# A minibinder for a DUF2203 family protein

The target is a DUF2203 family protein from Chloroflexota.

Target sequence: MPKFFTLAEANEALKVIRPIMDEVMLIRERILDNQPEIWAVVEKSAGNGGNPVLSKMVVEFEKFDALLHQILDTGVQIKNINIGLLDFSAMKAGREVYLCWQHGEGDIAFWHEVDAGYAGRQPIALF

Starting binder sequence: SSESKKDLIALIEDLQKLLDENPDATQEELDEVVDKFEDNPVIQLIAEQIKEFLKRLKAKADADDSKTPEEKAKFIKGKLNIIKKALQ

The predicted pose of the binder on its target:
Amino acid sequence: MPKFFTLAEANEALKVIRPIMDEVMLIRERILDNQPEIWAVVEKSAGNGGNPVLSKMVVEFEKFDALLHQILDTGVQIKNINIGLLDFSAMKAGREVYLCWQHGEGDIAFWHEVDAGYAGRQPIALF
Amino acid sequence: SSESKKDLIALIEDLQKLLDENPDATQEELDEVVDKFEDNPVIQLIAEQIKEFLKRLKAKADADDSKTPEEKAKFIKGKLNIIKKALQ
């Protein structure tokens, strides 16, 4: 069940989330950079025995997954991991909206209606 | 084991089941199986690469005119087994 955040609570959660997201985005780049080698190894393999390239990538997946679970434990929603996009459920005038944050941004500067998505972001001054 | 490992194994098994039931599965049908796991962040991250890999495997299998659909499917399932073994 989603947690409802005030703006202050969401910004406080970001203090914990930012360093974790920094590491997630670095692991993401390594996972993506290694994909051509992974698939080439599988295509050439005869299926006999282990492969250290594949084993290393599994370790990277495990690290990535563990860090994402730490982020999710704050109650935030991960909307698009490829761009580091998070939504914090919040209440505005009695209805649910999302406080919206993307990796690389400072404190929360945007919000949007539940059905508007990233494209419908509005300045936090209008929250 | 991590949730991502379990979902990757489940994805592989679902792809293999599709190929067992339909050796002539289209690329669109294979892609739909990958899309079912869109909520898993690791799979979301590499879904495009998984789909391209499957496309390359189908193209490679199809290049051999002497293979039946079942033989082509067996080739693809064999490559998926290599990945599944690494996850176990």
């Amino acid at each position: 069940m989603p947690k409802f955040f005030t703006l202050a609570e969401a910004n406080e959660a970001l203090k914990v989330i930012r360093p974790i997201m920094d590491e997630v985005m670095l692991i993401r780049e390594r996972i993506l950079d290694n994909q051509p080698e992974i698939w080439a190894v599988v295509e050439k393999s005869a299926g006999n025995g282990g492969n250290p390239v594949l084993s290393k990538m599994v370790v990277e997946f495990e690290k990535f997954d563990a860090l994402l679970h730490q982020i999710l434990d704050t109650g935030v929603q991960i909307k698009n991991i490829n761009i580091g996009l998070l939504d914090f459920s919040a209440m505005k005038a009695g209805r649910e909206v999302y406080l919206c944050w993307q990796h690389g941004e400072g404190d929360i500067a945007f919000w949007h209606e539940v059905d508007a998505g990233y494209a419908g972001r509005q300045p936090i001054a209008l929250f | 084991s991590s949730e991502s490992k379990k979902d990757l194994i489940a994805l592989i098994e679902d792809l293999q089941k599709l190929l067992d039931e339909n050796p002539d599965a289209t690329q669109e049908e294979l892609d739909e199986v990958v899309d079912k796991f869109e909520d898993n962040p690791v799979i979301q991250l590499i879904a495009e690469q998984i789909k391209e890999f499957l496309k390359r495997l189908k193209a490679k299998a199809d290049a051999d005119d002497s293979k039946t659909p079942e033989e082509k499917a067996k080739f693809i399932k064999g490559k998926l087994n290599i990945i599944k073994k690494a996850l176990q």

All structures and binding outcomes here are computed predictions, and none comes from an experiment.

## The binder's first and third helices

S4T, in the binder's first helix, is a probable wash for binding to the target. Serine hydrogen-bonds to target D65 and rests against it, and threonine does the same, since it keeps the hydroxyl and adds only a methyl group. Elsewhere, binder Q44 loses its hydrogen bond to the backbone of target I81. The starting sequence remains the best design so far.

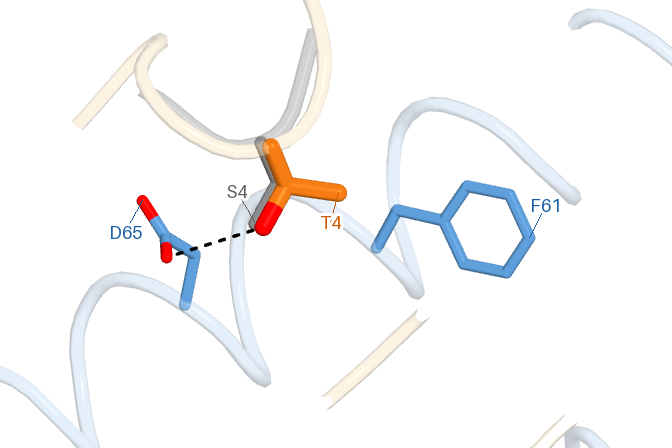
S4T beside target F61 and D65, with the old side chain in gray, the new one in orange and target residues in blue. Dashes in these pictures mark polar contacts in a single prediction; only those that persist from model to model count as bonds in the text.

Predicted affinity for the target improves after L45M, in the binder's third helix. Leucine sits among target R28, I31, L32 and F64, a largely hydrophobic patch. Methionine keeps these neighbors and also reaches target F61. Its side chain is longer, unbranched and more flexible, which may let it follow the shape of the patch more closely. This variant becomes the best design so far.

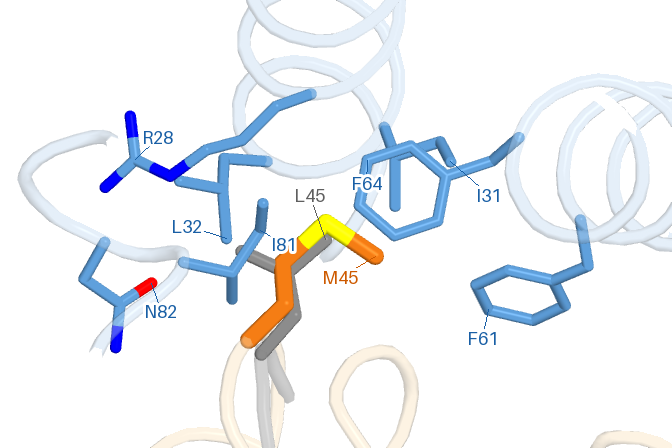
L45M among target R28, I31, L32, F61, F64, I81 and N82.

Per the model, D14Q probably leaves recognition of the target intact. The change removes a negative charge from the first helix, but neither aspartate nor glutamine makes steady contact with the target, so there is little at the interface to gain or lose. D14 stays.

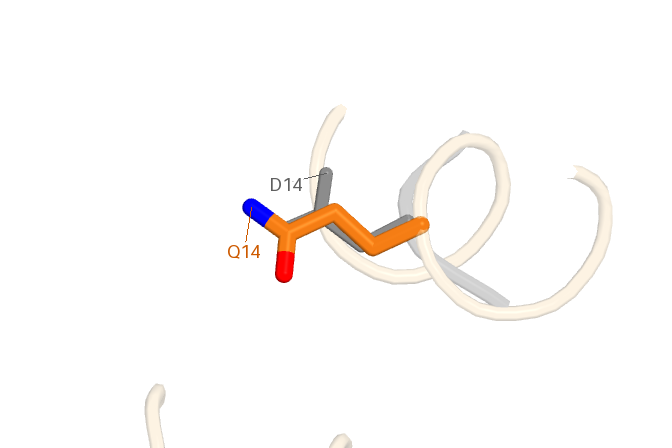
D14Q, with no target residue near enough to be drawn.

E3D, at the start of the first helix, is predicted to make the design a stronger binder. In the best design so far, the glutamate only grazes target D65 and H69. With aspartate, the position forms a backbone hydrogen bond to D65 and a hydrogen bond to H69. The charge is the same, so the likely advantage is geometry: the shorter side chain has less freedom and may hold its carboxylate better placed for the histidine.

The gain comes even though binder S4, K5 and I46 lose packing against target D65, E62 and F61, respectively. The best design so far now carries both E3D and L45M.

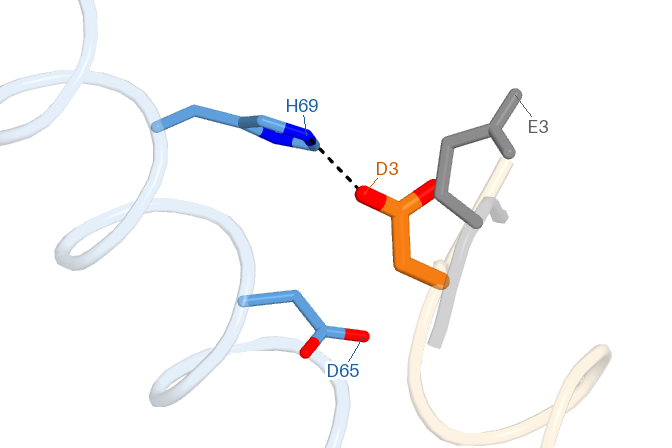
E3D next to target D65 and H69.

## The fourth helix near target L54 and F61

Introducing A86K into the binder's fourth helix decreases its predicted affinity. Alanine rests against target L54. Lysine keeps that contact, and it also lies against target S55 and hydrogen-bonds to it, while the binder's first helix gains some packing. The contacts alone do not explain the loss. One possibility is that confining a long, charged side chain beside a leucine costs more than the hydrogen bond returns. A86 stays.

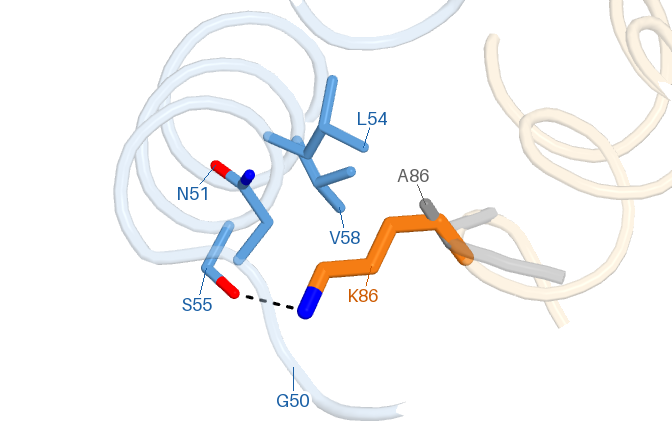
A86K with target G50, N51, L54, S55 and V58.

Honestly, the L87R variant looks like a step backward in the model. Leucine and arginine both lie against target F61, but arginine brings a charge to this hydrophobic spot and finds no salt bridge or hydrogen bond, a plausible reason for the decline.

The surrounding contacts also shift. Binder M45 and I46 gain contact with F61 while binder L8 loses it, binder I46 leaves target Q35, and the backbone hydrogen bond from binder S4 to target D65 disappears. Leucine is kept.

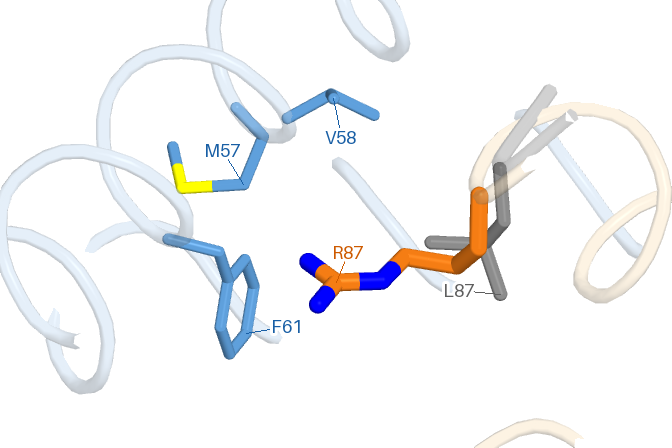
L87R with target M57, V58 and F61.

## Around target F61 and F64

I46Y, in the third helix, is a probable impairment of binding, and a large one. Isoleucine lies against target Q35, whereas tyrosine extends to target I31 and F61 as well. Along the same helix, however, binder P41 loses target L68, binder Q44 loses its packing on target I81, and binder I50 loses target W39. This pattern suggests that the ring is too bulky and unseats the helix. The change is dropped, and it shows that one residue can gain neighbors while the interface as a whole suffers.

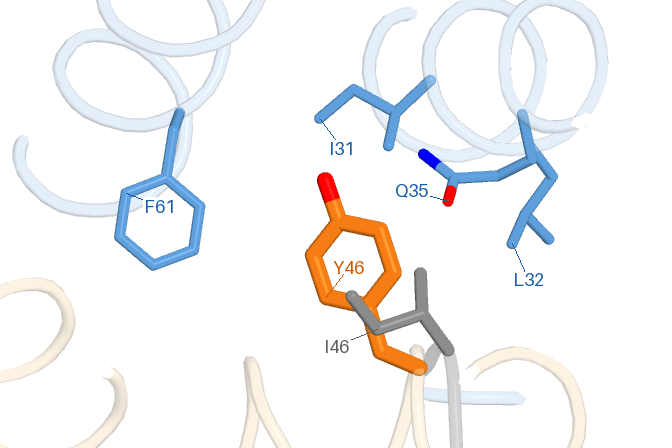
I46Y among target I31, L32, Q35 and F61.

Computed affinity is reduced after M45L, which restores the original leucine, now with D3 present. Both side chains touch target R28, I31, L32 and F64, and binder K5 even regains packing on target E62. Methionine no longer reaches target F61 in the best design so far, so that contact cannot be the whole reason for its advantage. A closer fit within the same patch is more likely. Methionine has been favored in both backgrounds, and it stays.

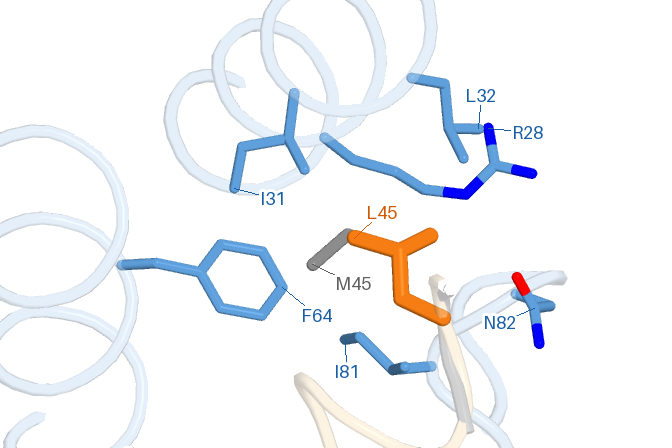
M45L among target R28, I31, L32, F64, I81 and N82.

According to the model, L8M probably impairs recognition of the target. Leucine in the first helix leans on target F61, but methionine makes no steady contact with the target at all. New packing by binder S4, K5 and I46 does not make up the difference. The same substitution was favored at position 45, yet here the compact, branched leucine seems better at staying against the ring. L8 is retained.

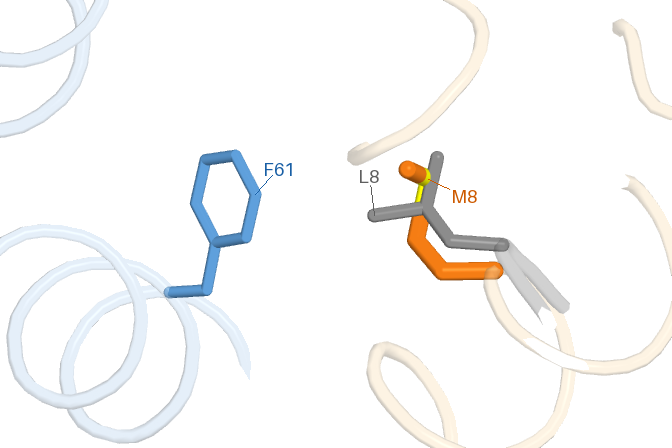
L8M beside target F61.

## The target's stretch from Q35 to G47

I82W, in the fourth helix, leaves the design a weaker binder by prediction. Isoleucine fits against target V42, S45 and G47, where a target helix gives way to a loop. Tryptophan keeps V42 and S45, reaches target L54, and trades packing on G47 for a hydrogen bond to its backbone. The contacts offer no clear cause, though the large, rigid indole may fit this corner less comfortably. Isoleucine stays.

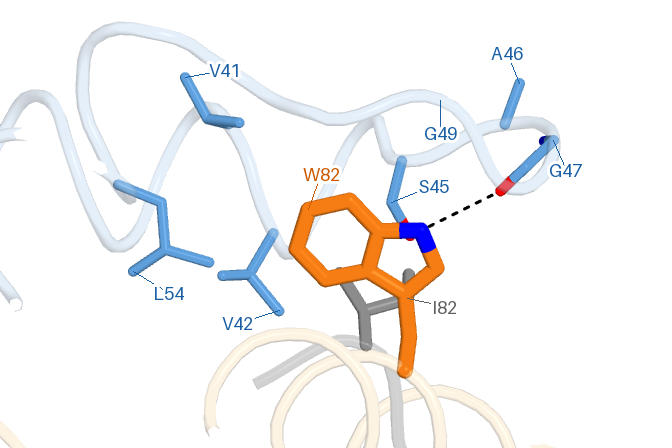
I82W with target V41, V42, S45, A46, G47, G49 and L54.

Introducing Q49R into the third helix lowers the modelled affinity. Glutamine lies against target Q35, while arginine stretches across target L32, Q35 and W39. Arginine can stack favorably on tryptophan, but it gains no acidic partner here, and partly burying its charge may be costly. Binder I46 also loses target Q35, and binder S4 loses its backbone hydrogen bond to target D65, although the first helix gains some packing. The change is not carried forward.

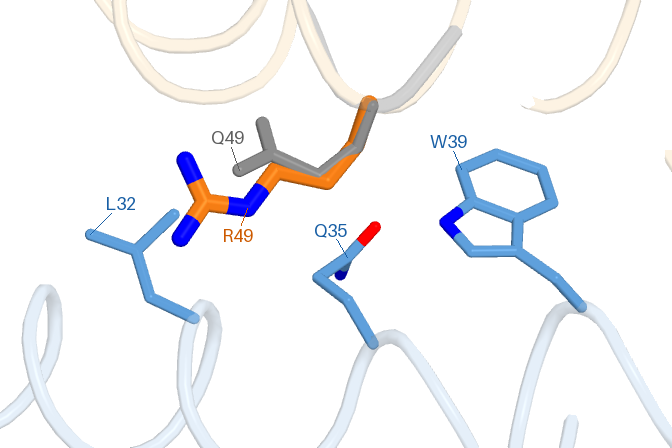
Q49R with target L32, Q35 and W39.

The binder's K79Y variant looks like a long step backward in the predictions. This lysine, in the fourth helix, lies along target V42 and E43 and hydrogen-bonds to the backbone of target E43 and S45. Tyrosine keeps the packing and the bond to E43 but loses the bond to S45. Binder I82 also loses target V42, and binder I46 loses target Q35.

The end of a helix exposes carbonyl oxygens that suit a positively charged amine able to donate several hydrogen bonds. A neutral hydroxyl on a rigid ring is probably a poor substitute. Lysine stays.

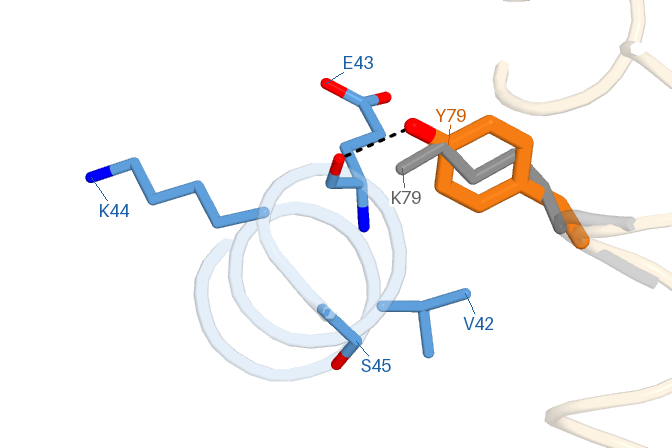
Binder K79Y with target V42, E43, K44 and S45.

I46L, in the third helix, is a probable improvement in binding. Leucine keeps isoleucine's contact with target Q35 and adds target F61, with no contacts lost elsewhere. Tyrosine also reached F61, so touching that ring is not enough. Leucine has the same volume as isoleucine but branches farther from the backbone, which may let it reach F61 without displacing the helix. The best design so far now carries E3D, L45M and I46L.

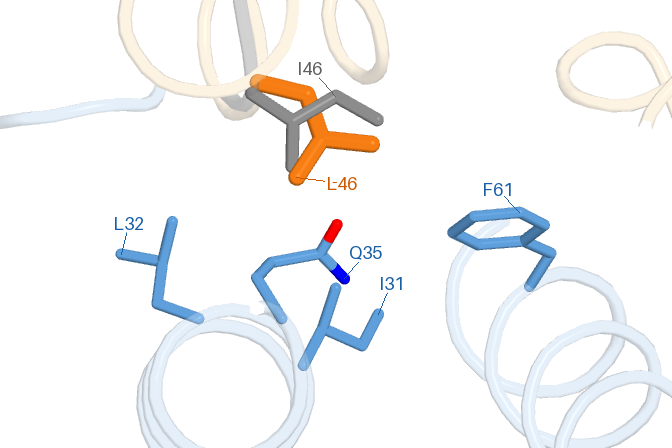
I46L among target I31, L32, Q35 and F61.

## Target E62, the F64 patch and the backbone near E43

Expected affinity is essentially unchanged after K5R, in the first helix. Lysine and arginine both rest on target V58 and form a salt bridge with target E62. Each offers a hydrocarbon stem and a positive tip, which appears to be what this site needs. Binder I50 loses contact with target W39, with little net effect. K5 is kept.

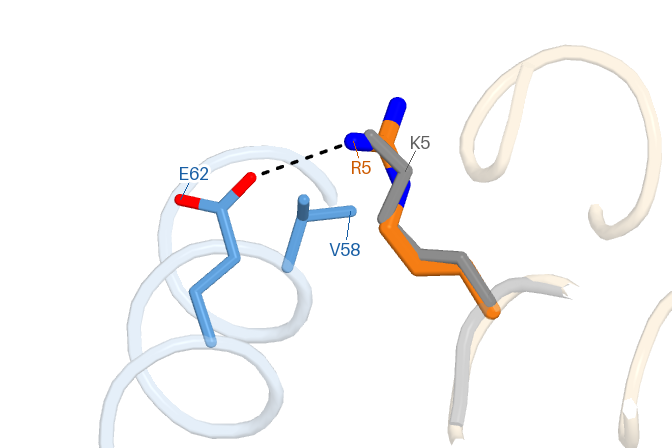
K5R with target V58 and E62.

Per the model, M45F probably impairs recognition of the target severely. Phenylalanine touches the same target residues as methionine: R28, I31, L32 and F64. Binder V42 gains contact with target F64 as binder P41 loses it. Farther away, binder S2 loses its hydrogen bond to target D65, as does the backbone of binder S4.

A rigid ring may be unable to settle into the patch without shifting the binder. Since leucine also trails methionine, shape and flexibility seem to matter here beyond hydrophobicity alone. M45 stays.

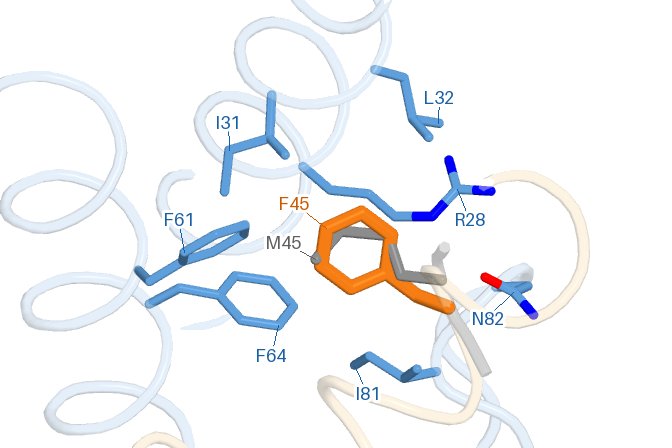
M45F among target R28, I31, L32, F61, F64, I81 and N82.

K79G in the binder is predicted to leave it a much weaker binder. In the best design so far, the lysine hydrogen-bonds to the backbone of target V42, E43 and S45 and lies along V42 and E43. Glycine, with no side chain, only brushes V42, and it may also loosen the fourth helix.

The losses spread: binder F53 leaves target E43, binder I50 leaves target W39, and the salt bridge between binder K5 and target E62 breaks. Together with the tyrosine result, this suggests that the lysine is an anchor, and it is retained.

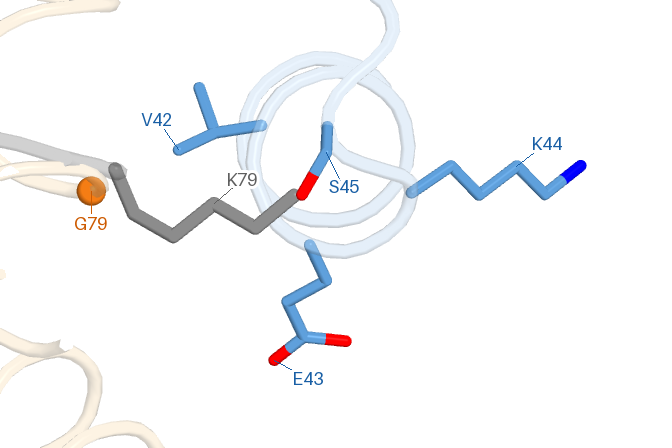
Binder K79G with target V42, E43, K44 and S45.

## The resulting complex

The best design overall carries E3D, L45M and I46L. It is predicted to bind far better than the starting design, and its interface is modelled with confidence.

Final binder sequence: SSDSKKDLIALIEDLQKLLDENPDATQEELDEVVDKFEDNPVIQMLAEQIKEFLKRLKAKADADDSKTPEEKAKFIKGKLNIIKKALQ

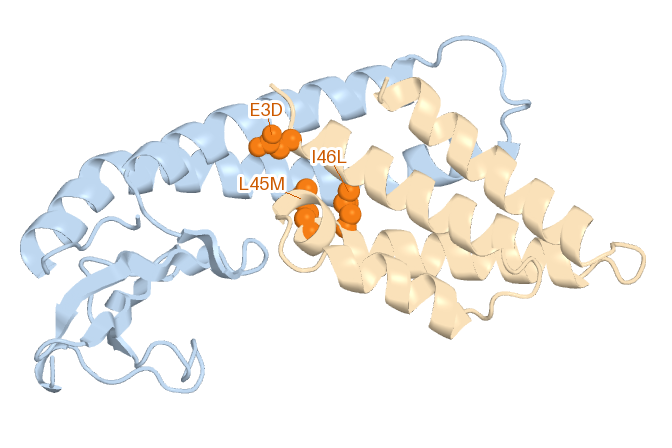
The whole final complex, with the target in pale blue, the binder in pale orange and the side chains that differ from the start as orange spheres.

## What this target wants from a binder

The predictions favor closely fitted, nonaromatic hydrophobic side chains around target F61 and F64. That means a flexible methionine at binder position 45, reaching target R28, I31, L32 and F64, and leucines at binder positions 8, 46 and 87 against F61. Toward the target's V42 and L54, they favor isoleucine over tryptophan at binder position 82 and alanine over lysine at 86.

Polar contacts are favored around these hydrophobic ones. Binder position 79 appears to need lysine for the target backbone at V42, E43 and S45. Position 3 does better with aspartate, which pairs with target H69. Position 4 accepts serine or threonine for target D65, and position 5 accepts lysine or arginine for target E62. The binder's I50, F53 and I83 against target W39, its R56 salt bridge with target E43, and its P41 and Q44 near target I81 also contribute contacts, though no variant tests them.

The predictions argue against aromatic rings at binder positions 45, 46, 79 and 82, positive charges at 49, 86 and 87, methionine at 8 and glycine at 79. The changes they reward are modest adjustments of length and branching that preserve a side chain's chemical character.